Biochemist: The target is a DUF5063 domain-containing protein from Actinomycetes: MSEDLTEFTAEIADQVESFIIAVTEVARGEAPDQAVSMLLLEVSQLLLAGGRLGAIVDVIPEERFEPDVGPDPDVDDLRERLAKLLAPIDTYTEVFDPYDPTVEPMTCRLSDDLADVVADLMHGLQHYRAGRPSEALWWWQFSYLANWGSTASAALRALQSVVAHVRLDAADSAEEFGESR

The starting antibody Fv, numbered sequentially along each chain, is: VH: EVQLQESGPSLVKPSQTLSLTCSVTGDDFLRHYWSWIRKFPGNKLEYMGYIWLDIDIYYHPSLKSRISITRDTSKNQYYLQLNSVTTEDTATYYCASNGLEVWGAGTTVTVSS VL: DIVLTQSPATLSVTPGDSVSLSCRASQSVSNYLHWYQQKSHESPRLLIKYASTLESGIPSRFSGSGSGTDFTLSINSVETEDFGMYFCQQSYSYPYTFGGGTKLEIK

Modelled complex:
Amino acid sequence: MSEDLTEFTAEIADQVESFIIAVTEVARGEAPDQAVSMLLLEVSQLLLAGGRLGAIVDVIPEERFEPDVGPDPDVDDLRERLAKLLAPIDTYTEVFDPYDPTVEPMTCRLSDDLADVVADLMHGLQHYRAGRPSEALWWWQFSYLANWGSTASAALRALQSVVAHVRLDAADSAEEFGESR
Amino acid sequence: EVQLQESGPSLVKPSQTLSLTCSVTGDDFLRHYWSWIRKFPGNKLEYMGYIWLDIDIYYHPSLKSRISITRDTSKNQYYLQLNSVTTEDTATYYCASNGLEVWGAGTTVTVSS
Amino acid sequence: DIVLTQSPATLSVTPGDSVSLSCRASQSVSNYLHWYQQKSHESPRLLIKYASTLESGIPSRFSGSGSGTDFTLSINSVETEDFGMYFCQQSYSYPYTFGGGTKLEIK
Repeated sequence: MSEDLTEFTAEIADQVESFIIAVTEVARGEAPDQAVSMLLLEVSQLLLAGGRLGAIVDVIPEERFEPDVGPDPDVDDLRERLAKLLAPIDTYTEVFDPYDPTVEPMTCRLSDDLADVVADLMHGLQHYRAGRPSEALWWWQFSYLANWGSTASAALRALQSVVAHVRLDAADSAEEFGESR
Repeated sequence: EVQLQESGPSLVKPSQTLSLTCSVTGDDFLRHYWSWIRKFPGNKLEYMGYIWLDIDIYYHPSLKSRISITRDTSKNQYYLQLNSVTTEDTATYYCASNGLEVWGAGTTVTVSS
Repeated sequence: DIVLTQSPATLSVTPGDSVSLSCRASQSVSNYLHWYQQKSHESPRLLIKYASTLESGIPSRFSGSGSGTDFTLSINSVETEDFGMYFCQQSYSYPYTFGGGTKLEIK
């Protein structure tokens, strides 16, 4: 793997690791009033990394067959904690493929989105931690294009909409006072 | 620099649960994944499993029915539980960081009546 | 499970000798093979990672070579502090496994 791709892979790995840590720690629920803004920031940063993955040529892994990465991550507890934390805003409507005119709007859940993205990213991180950076980079690029890129994009739009509704509704409420004198 | 120290009982009776604690000092507690390894009499080493962030957990297949690895981030601690022990579980138990780069001092556990 | 076979089981040498320790895997582990030293009453210490990469702080008299199934740890001019046990370990697939060890002892 070239020197440039080695540094790039390390940067992506750091961003992946930071995202997984941040989502997992937010899901603990110790700062619930900050959860939406923290998740919006983390998904935004992840999608920047995704954009960089989409901008490079197709990555070719070094091993002829994908090596054993270890156990599939178990994100069920994470999903449940996120669902509880985000309950008022967890469910939203999205069109998964805007270029497929036959796709109906579908019900999505932020808790499912975030947990599923974490699971995809973890697969590549398992390669990276086992000393297989080219397999990690290949997986993150492939799964960005096939899976988590669209999932994270949908979550981003939902989280931004929540922030906008809260911030714009609060501004309207502030205008009630000045009728007396 | 990361430092690790195992603690727990040195003697456990057969059929009971072995419970060990790995106390971590140093930085990057959340970025490290933590392994448990044991060394049997006769110098045979066995990789038991690891944990990272409660979502990335691995157990050796021969232990999967009776092992549990958990964490408490507020205490910077990881835990090993091994249920239904027998004399064949007598070993020195180690916790280790990331790819087994840093090891604790080890704690010897004897399983006997 | 991938079996790692270390040879010889015991190696008796005089300080200043150069030695080679062997580790053979039951199937290819590519370069995901690591070497550890364990002295009496101490925990294992990582010496070599990924077959040939020397861990920071380890003396340059240690070196590793090999790939696939056959691996060698070499010690050029053994020093008195080098006596102890040496283990190889693979991280190619779970479960991670260790070799049975080579005891390096003073002749």

Structural biologist: All structures and binding outcomes here are computed predictions, not experimental measurements.

Biochemist: What happens with VH L30H and VH D56Y?

Structural biologist: VH L30 rests against target I21 and E25, while VH D56 touches target M122 and hydrogen-bonds to Q126. The variant is predicted to bind much more weakly, so the starting design remains the current lead. No reliable pose emerges to show which substitution is responsible.

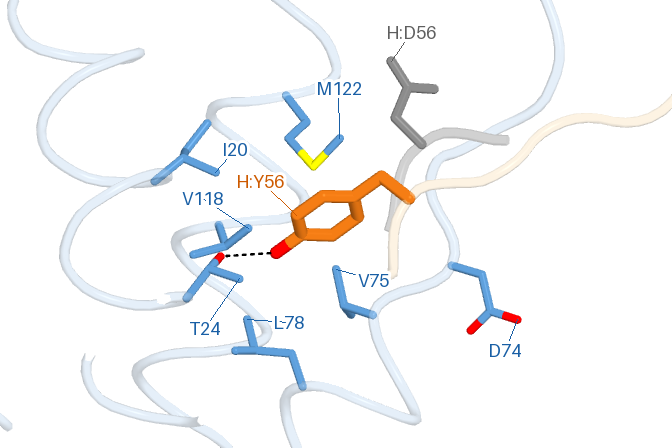
VH D56Y near target I20, D74, V75 and M122, with the old side chain gray, the new one orange and target residues blue. Throughout, dashed lines are the polar contacts of just the one model drawn; the description keeps to bonds found in a majority of the models.

Biochemist: What about VH Y33Q with VH W52Y?

Structural biologist: VH Y33 leans on target R129, and VH W52 spans target E17, I20, I21, M122, L125 and R129. Predicted affinity increases greatly, and this becomes the current lead. VH Y52 gives up the isoleucines but hydrogen-bonds to target E17, while VH Q33 only grazes R129. A ring tipped with a hydroxyl probably suits this partly greasy, partly charged surface, though either substitution could contribute.

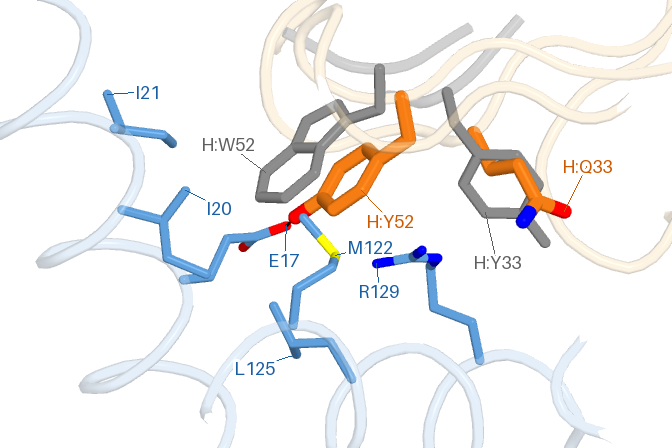
VH W52Y and Y33Q with target E17, M122, L125 and R129.

Biochemist: How do VH I57M and VL S30P fare?

Structural biologist: The original residues just brush target P71 and E63, respectively. The pair is predicted to diminish binding and is dropped. VH M57 stays peripheral, VL P30 has no lasting contact, and packing is lost between VH I55 and target M122 and between VL S93 and target D68. The cost may therefore be indirect, through loop shape.

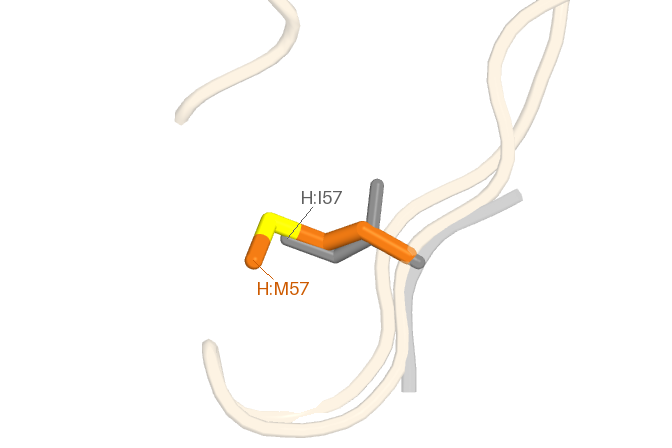
VH I57M, with no target residue close enough to draw.

Biochemist: And VL Y92N together with VL Y94F?

Structural biologist: VL Y92 skims target D68 and R132; VL Y94 lies on target V69 and G70, with a backbone hydrogen bond to D68. This variant is predicted to bind more tightly and becomes the current lead. VL N92 forms backbone and side-chain hydrogen bonds with target R132, while VL F94 keeps the packing without the D68 bond. The small amide plausibly fits the arginine better, but its effect isn't isolated.

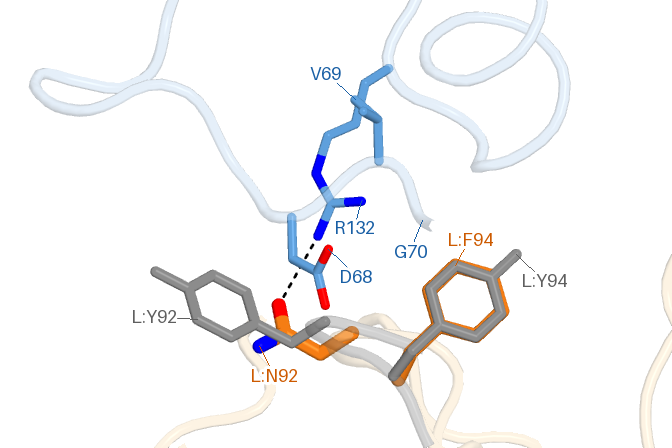
VL Y94F and Y92N beside target D68, V69, G70 and R132.

Biochemist: What do VH Y52F and VL N92D do?

Structural biologist: In the current lead, VH Y52 hydrogen-bonds to target E17 and R129, and VL N92 to target R132. Predicted affinity decreases, so neither is kept. VH F52 preserves the packing but lacks the bonding hydroxyl. VL D92 gains a salt bridge to target R132, which apparently doesn't compensate.

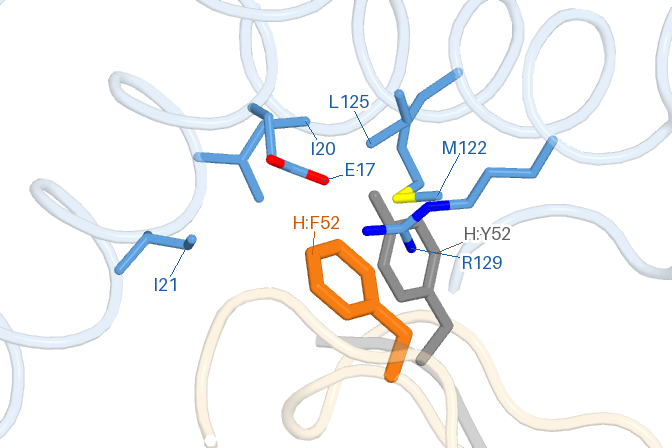
VH Y52F among target E17, M122, L125 and R129.

Biochemist: Suppose the substitutions are VH Y50F and VL Y32R.

Structural biologist: VH Y50 lightly touches target V69, P71 and Q126. VL Y32 sits against target G131 and R132, hydrogen-bonding to the G131 backbone. The variant is predicted to bind far more weakly and is set aside. VH F50 has no stable contact. VL R32 bonds to the backbone of target A130 and G131 but puts positive charge beside R132, where repulsion is likely.

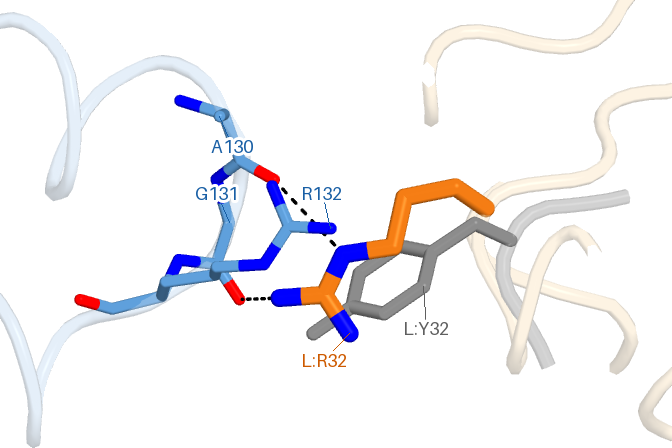
VL Y32R next to target A130, G131 and R132.

Biochemist: What about the reversions VH Y52W and VL F94Y?

Structural biologist: VH Y52 bonds to target E17 and R129, and VL F94 covers target V69 and G70. Predicted affinity decreases sharply, and the current lead stands. VH W52 packs broadly without those hydrogen bonds, VL Y94 retains only target G70, and VL N92 loses its backbone bond to target R132. Extra bulk seems a poor replacement for well-placed polar contacts.

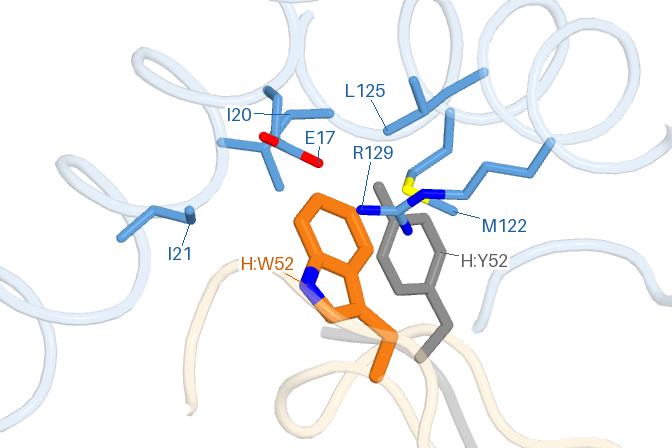
VH Y52W with target E17, I20, I21, M122 and R129.

Biochemist: How does VH Y52D with VH I55L compare?

Structural biologist: Besides its hydrogen bonds, VH Y52 presses on target M122, L125 and R129. VH I55 contacts target V75 and M122 and pairs with the D74 backbone. These substitutions are predicted to diminish binding and aren't retained. VH D52 forms a salt bridge with target R129 but loses E17 and L125, while VH L55 keeps only the backbone bond. Reduced packing probably outweighs the new charge pair.

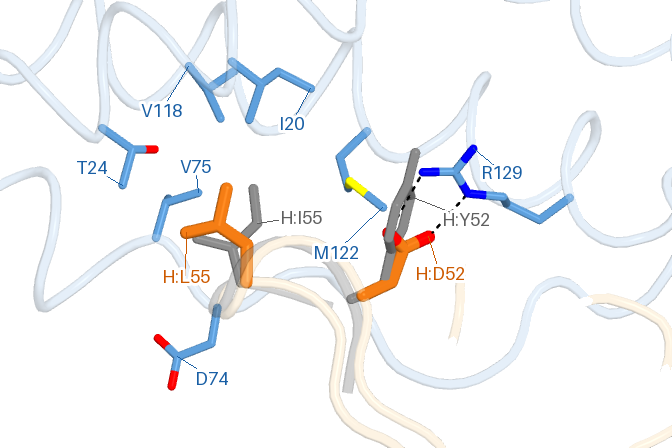
VH I55L and Y52D near target D74, V75, M122 and R129.

Biochemist: And VH R31N plus VH D56F?

Structural biologist: VH R31 forms salt bridges with target D14 and E17, touches I21, and hydrogen-bonds to S18 and R129. VH D56 engages target M122 and Q126. Predicted affinity decreases steeply, so both are discarded. The pose is too uncertain to interpret, though removing those polar contacts is a plausible cause.

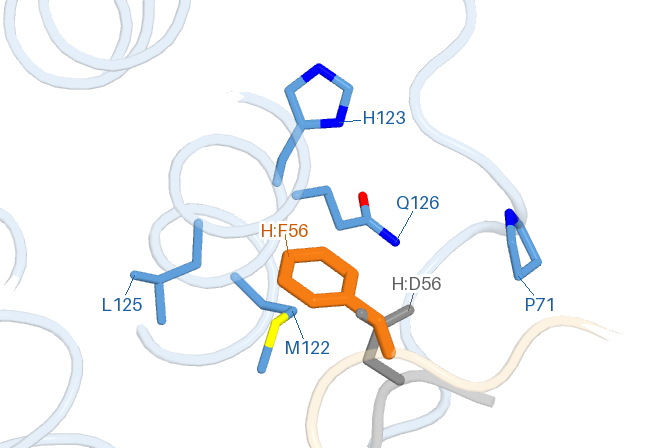
VH D56F, laid onto the earlier design's pose, near target P71, M122 and Q126.

Biochemist: What if VH Y52F is paired with VL F94Y?

Structural biologist: The VH Y52 hydroxyl reaches target E17 and R129, while VL F94 rests on target V69 and G70. This combination is predicted to bind more weakly and is dropped. Both new rings keep their packing, but VH F52 lacks the hydrogen bonds and VH L53 leaves target M122. That again suggests the VH Y52 hydroxyl matters, although it is never removed alone.

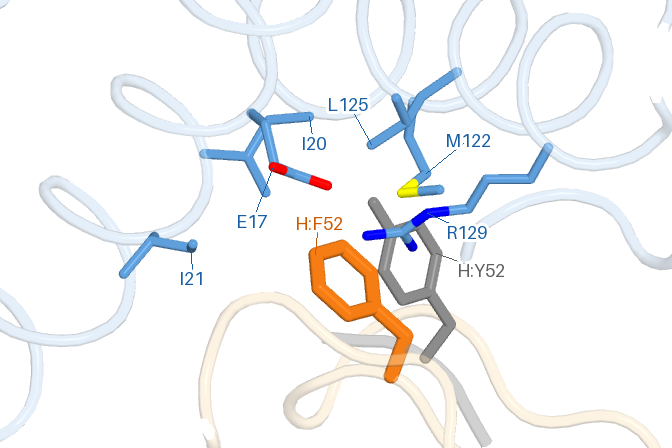
VH Y52F beside target E17, M122, L125 and R129.

Biochemist: What comes of VH H32Q and VL N31K?

Structural biologist: Neither original residue touches the target consistently. Together the substitutions are predicted to boost binding, and both join the current lead. VH Q32 just grazes target R129, and VL K31 target E62. Lysine near an acidic loop may help electrostatically, but such faint contacts don't really explain the gain.

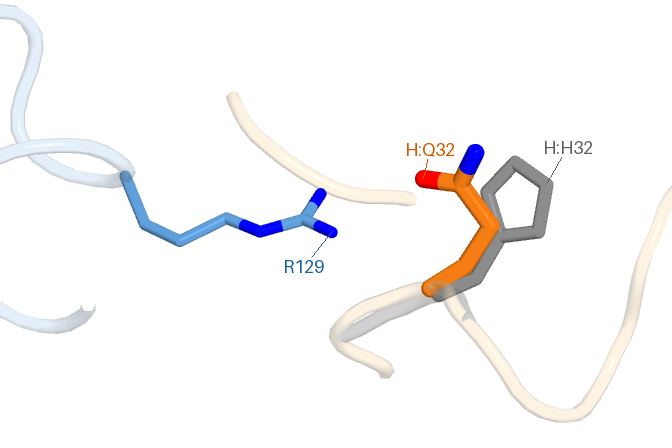
VH H32Q with target R129.

Biochemist: How about VH Y50M and VH D56I?

Structural biologist: VH Y50 skims target V69, P71 and Q126; VH D56 touches target M122 and bonds to Q126. Predicted affinity decreases greatly, leaving the current lead in place. VH M50 makes no lasting contact, and VH I56 loses the aspartate's partners, taking over the backbone bond to target D74 from VH I55. The loop appears to shift, perhaps for lack of a polar anchor.

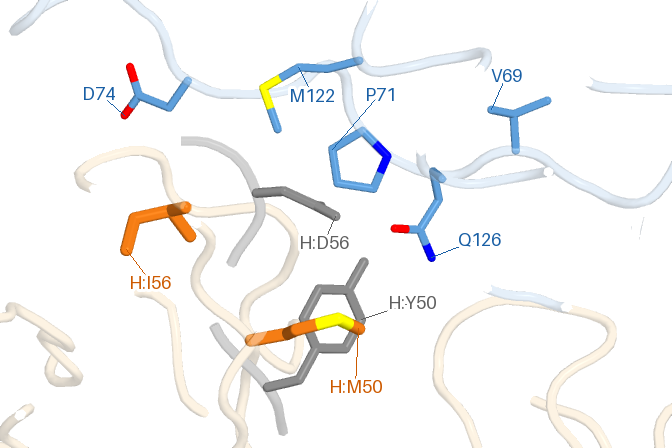
VH D56I and Y50M near target V69, P71, D74, M122 and Q126.

Biochemist: What is the effect of VL Y32S with VL N92S?

Structural biologist: Both original residues hold target R132, the tyrosine by packing and the asparagine by hydrogen bonds. The variant is predicted to bind more weakly and isn't kept. VL S32 loses regular contact, and VL S92 merely brushes target D68 and R132. Serine is probably too short for these jobs.

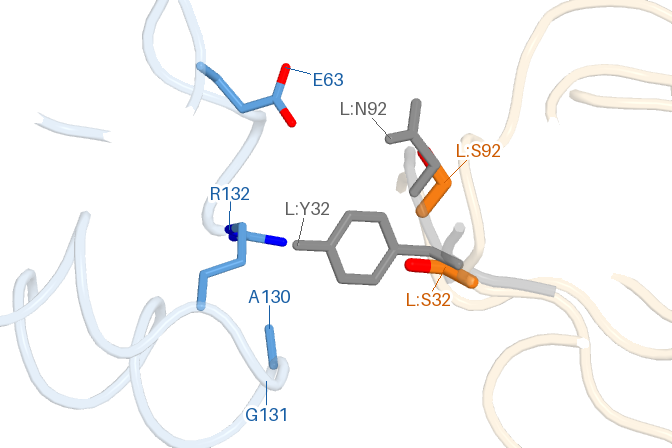
VL N92S and Y32S with target E63, G131 and R132.

Biochemist: And VH R31D alongside VH Y58L?

Structural biologist: VH R31 forms a salt bridge with target E17 and contacts I21 and R129; VH Y58 lies against target P71. The pair is predicted to diminish binding severely and is rejected. VH L58 still reaches the proline, but VH D31 disengages, and VH L30 slips off target I21. Acidic target D14 and E17 likely repel the aspartate.

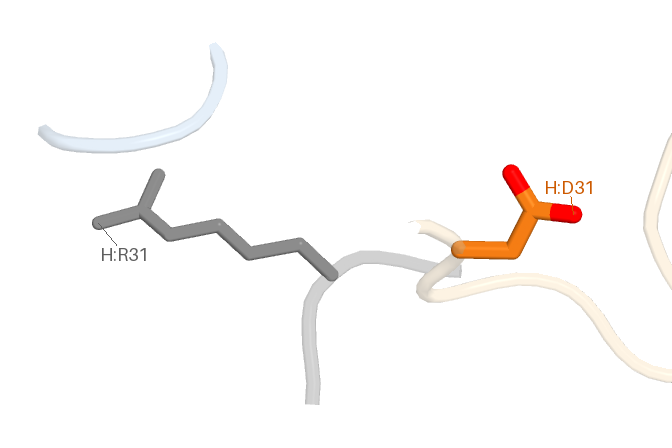
VH R31D, with the old binder laid onto the new pose and no target residue close enough to draw.

Biochemist: Where do VH Y52L and VH I55H take us?

Structural biologist: VH Y52 engages target E17, M122, L125 and R129, and VH I55 meets target D74, V75 and M122. This variant is predicted to bind much more weakly, so the current lead stays. Its placement is unreliable, so I can only suspect the loss of the phenolic ring and the isoleucine's hydrophobic fit.

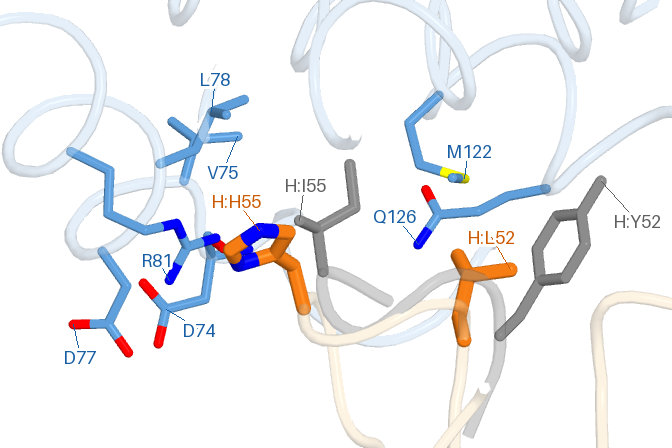
VH I55H and Y52L, laid onto the earlier design's pose, near target D74, V75 and M122.

Biochemist: What about VH N98W with VL F94R?

Structural biologist: VH N98 hardly reaches target R129, while VL F94 lies along target D68, V69 and G70. Predicted affinity decreases sharply, and neither is adopted. VH W98 packs against target R129 and bonds to its backbone; VL R94 bonds to the target V69 backbone but packs only against G70. Lost aromatic packing or poorly accommodated bulk may outweigh the new bonds.

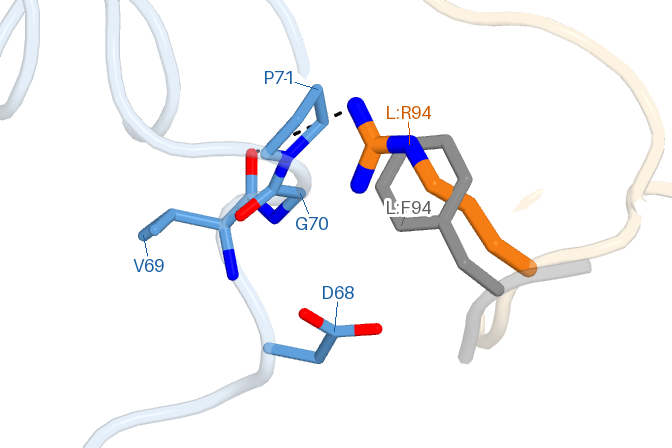
VL F94R along target D68, V69, G70 and P71.

Biochemist: How do VL Y32V and VL S91P turn out?

Structural biologist: VL Y32 leans on target R132, which VL S91 only grazes. They are predicted to diminish binding greatly when replaced this way, so the variant is dropped. Neither new residue keeps a stable contact, and backbone bonds vanish between VL N92 and target R132 and between VL F94 and target D68. Proline may distort CDR-L3, compounding the loss of the ring.

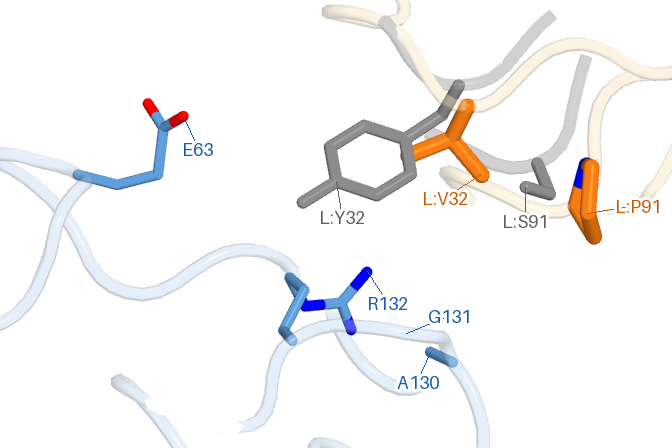
VL Y32V and S91P near target E63, G131 and R132.

Biochemist: Which design is best overall?

Structural biologist: It carries VH H32Q, Y33Q and W52Y with VL N31K, Y92N and Y94F. It is predicted to bind much more tightly than the start, with a confidently modelled interface: VH: EVQLQESGPSLVKPSQTLSLTCSVTGDDFLRQQWSWIRKFPGNKLEYMGYIYLDIDIYYHPSLKSRISITRDTSKNQYYLQLNSVTTEDTATYYCASNGLEVWGAGTTVTVSS VL: DIVLTQSPATLSVTPGDSVSLSCRASQSVSKYLHWYQQKSHESPRLLIKYASTLESGIPSRFSGSGSGTDFTLSINSVETEDFGMYFCQQSNSFPYTFGGGTKLEIK

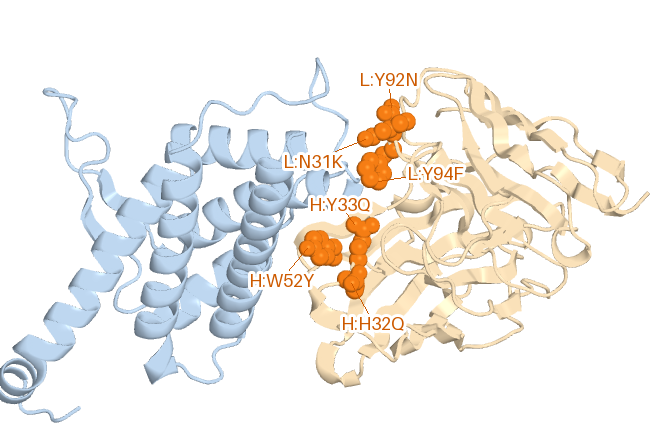
The final complex, with the target pale blue, the binder pale orange and side chains that differ from the start as orange spheres.

Biochemist: So what does this target want from a binder?

Structural biologist: On the target's helices, the predictions favor packing combined with well-placed polar groups: arginine at VH 31 for target E17, tyrosine at VH 52 linking target E17 and R129, and aspartate at VH 56 for target Q126. Hydrophobic VH L30, L53 and I55 together cover target I20, I21, V75 and M122. On the target's loops, they favor tyrosine at VL 32 and asparagine at VL 92 around target R132, and phenylalanine at VL 94 along target D68 to G70.

Because substitutions come in pairs, these individual preferences are inferences. Still, the predictions argue against replacing VH Y52, putting hydrophobic or aromatic side chains at VH 56, shrinking VL Y32, introducing proline at VL 91, or placing like charges near target E17 or R132.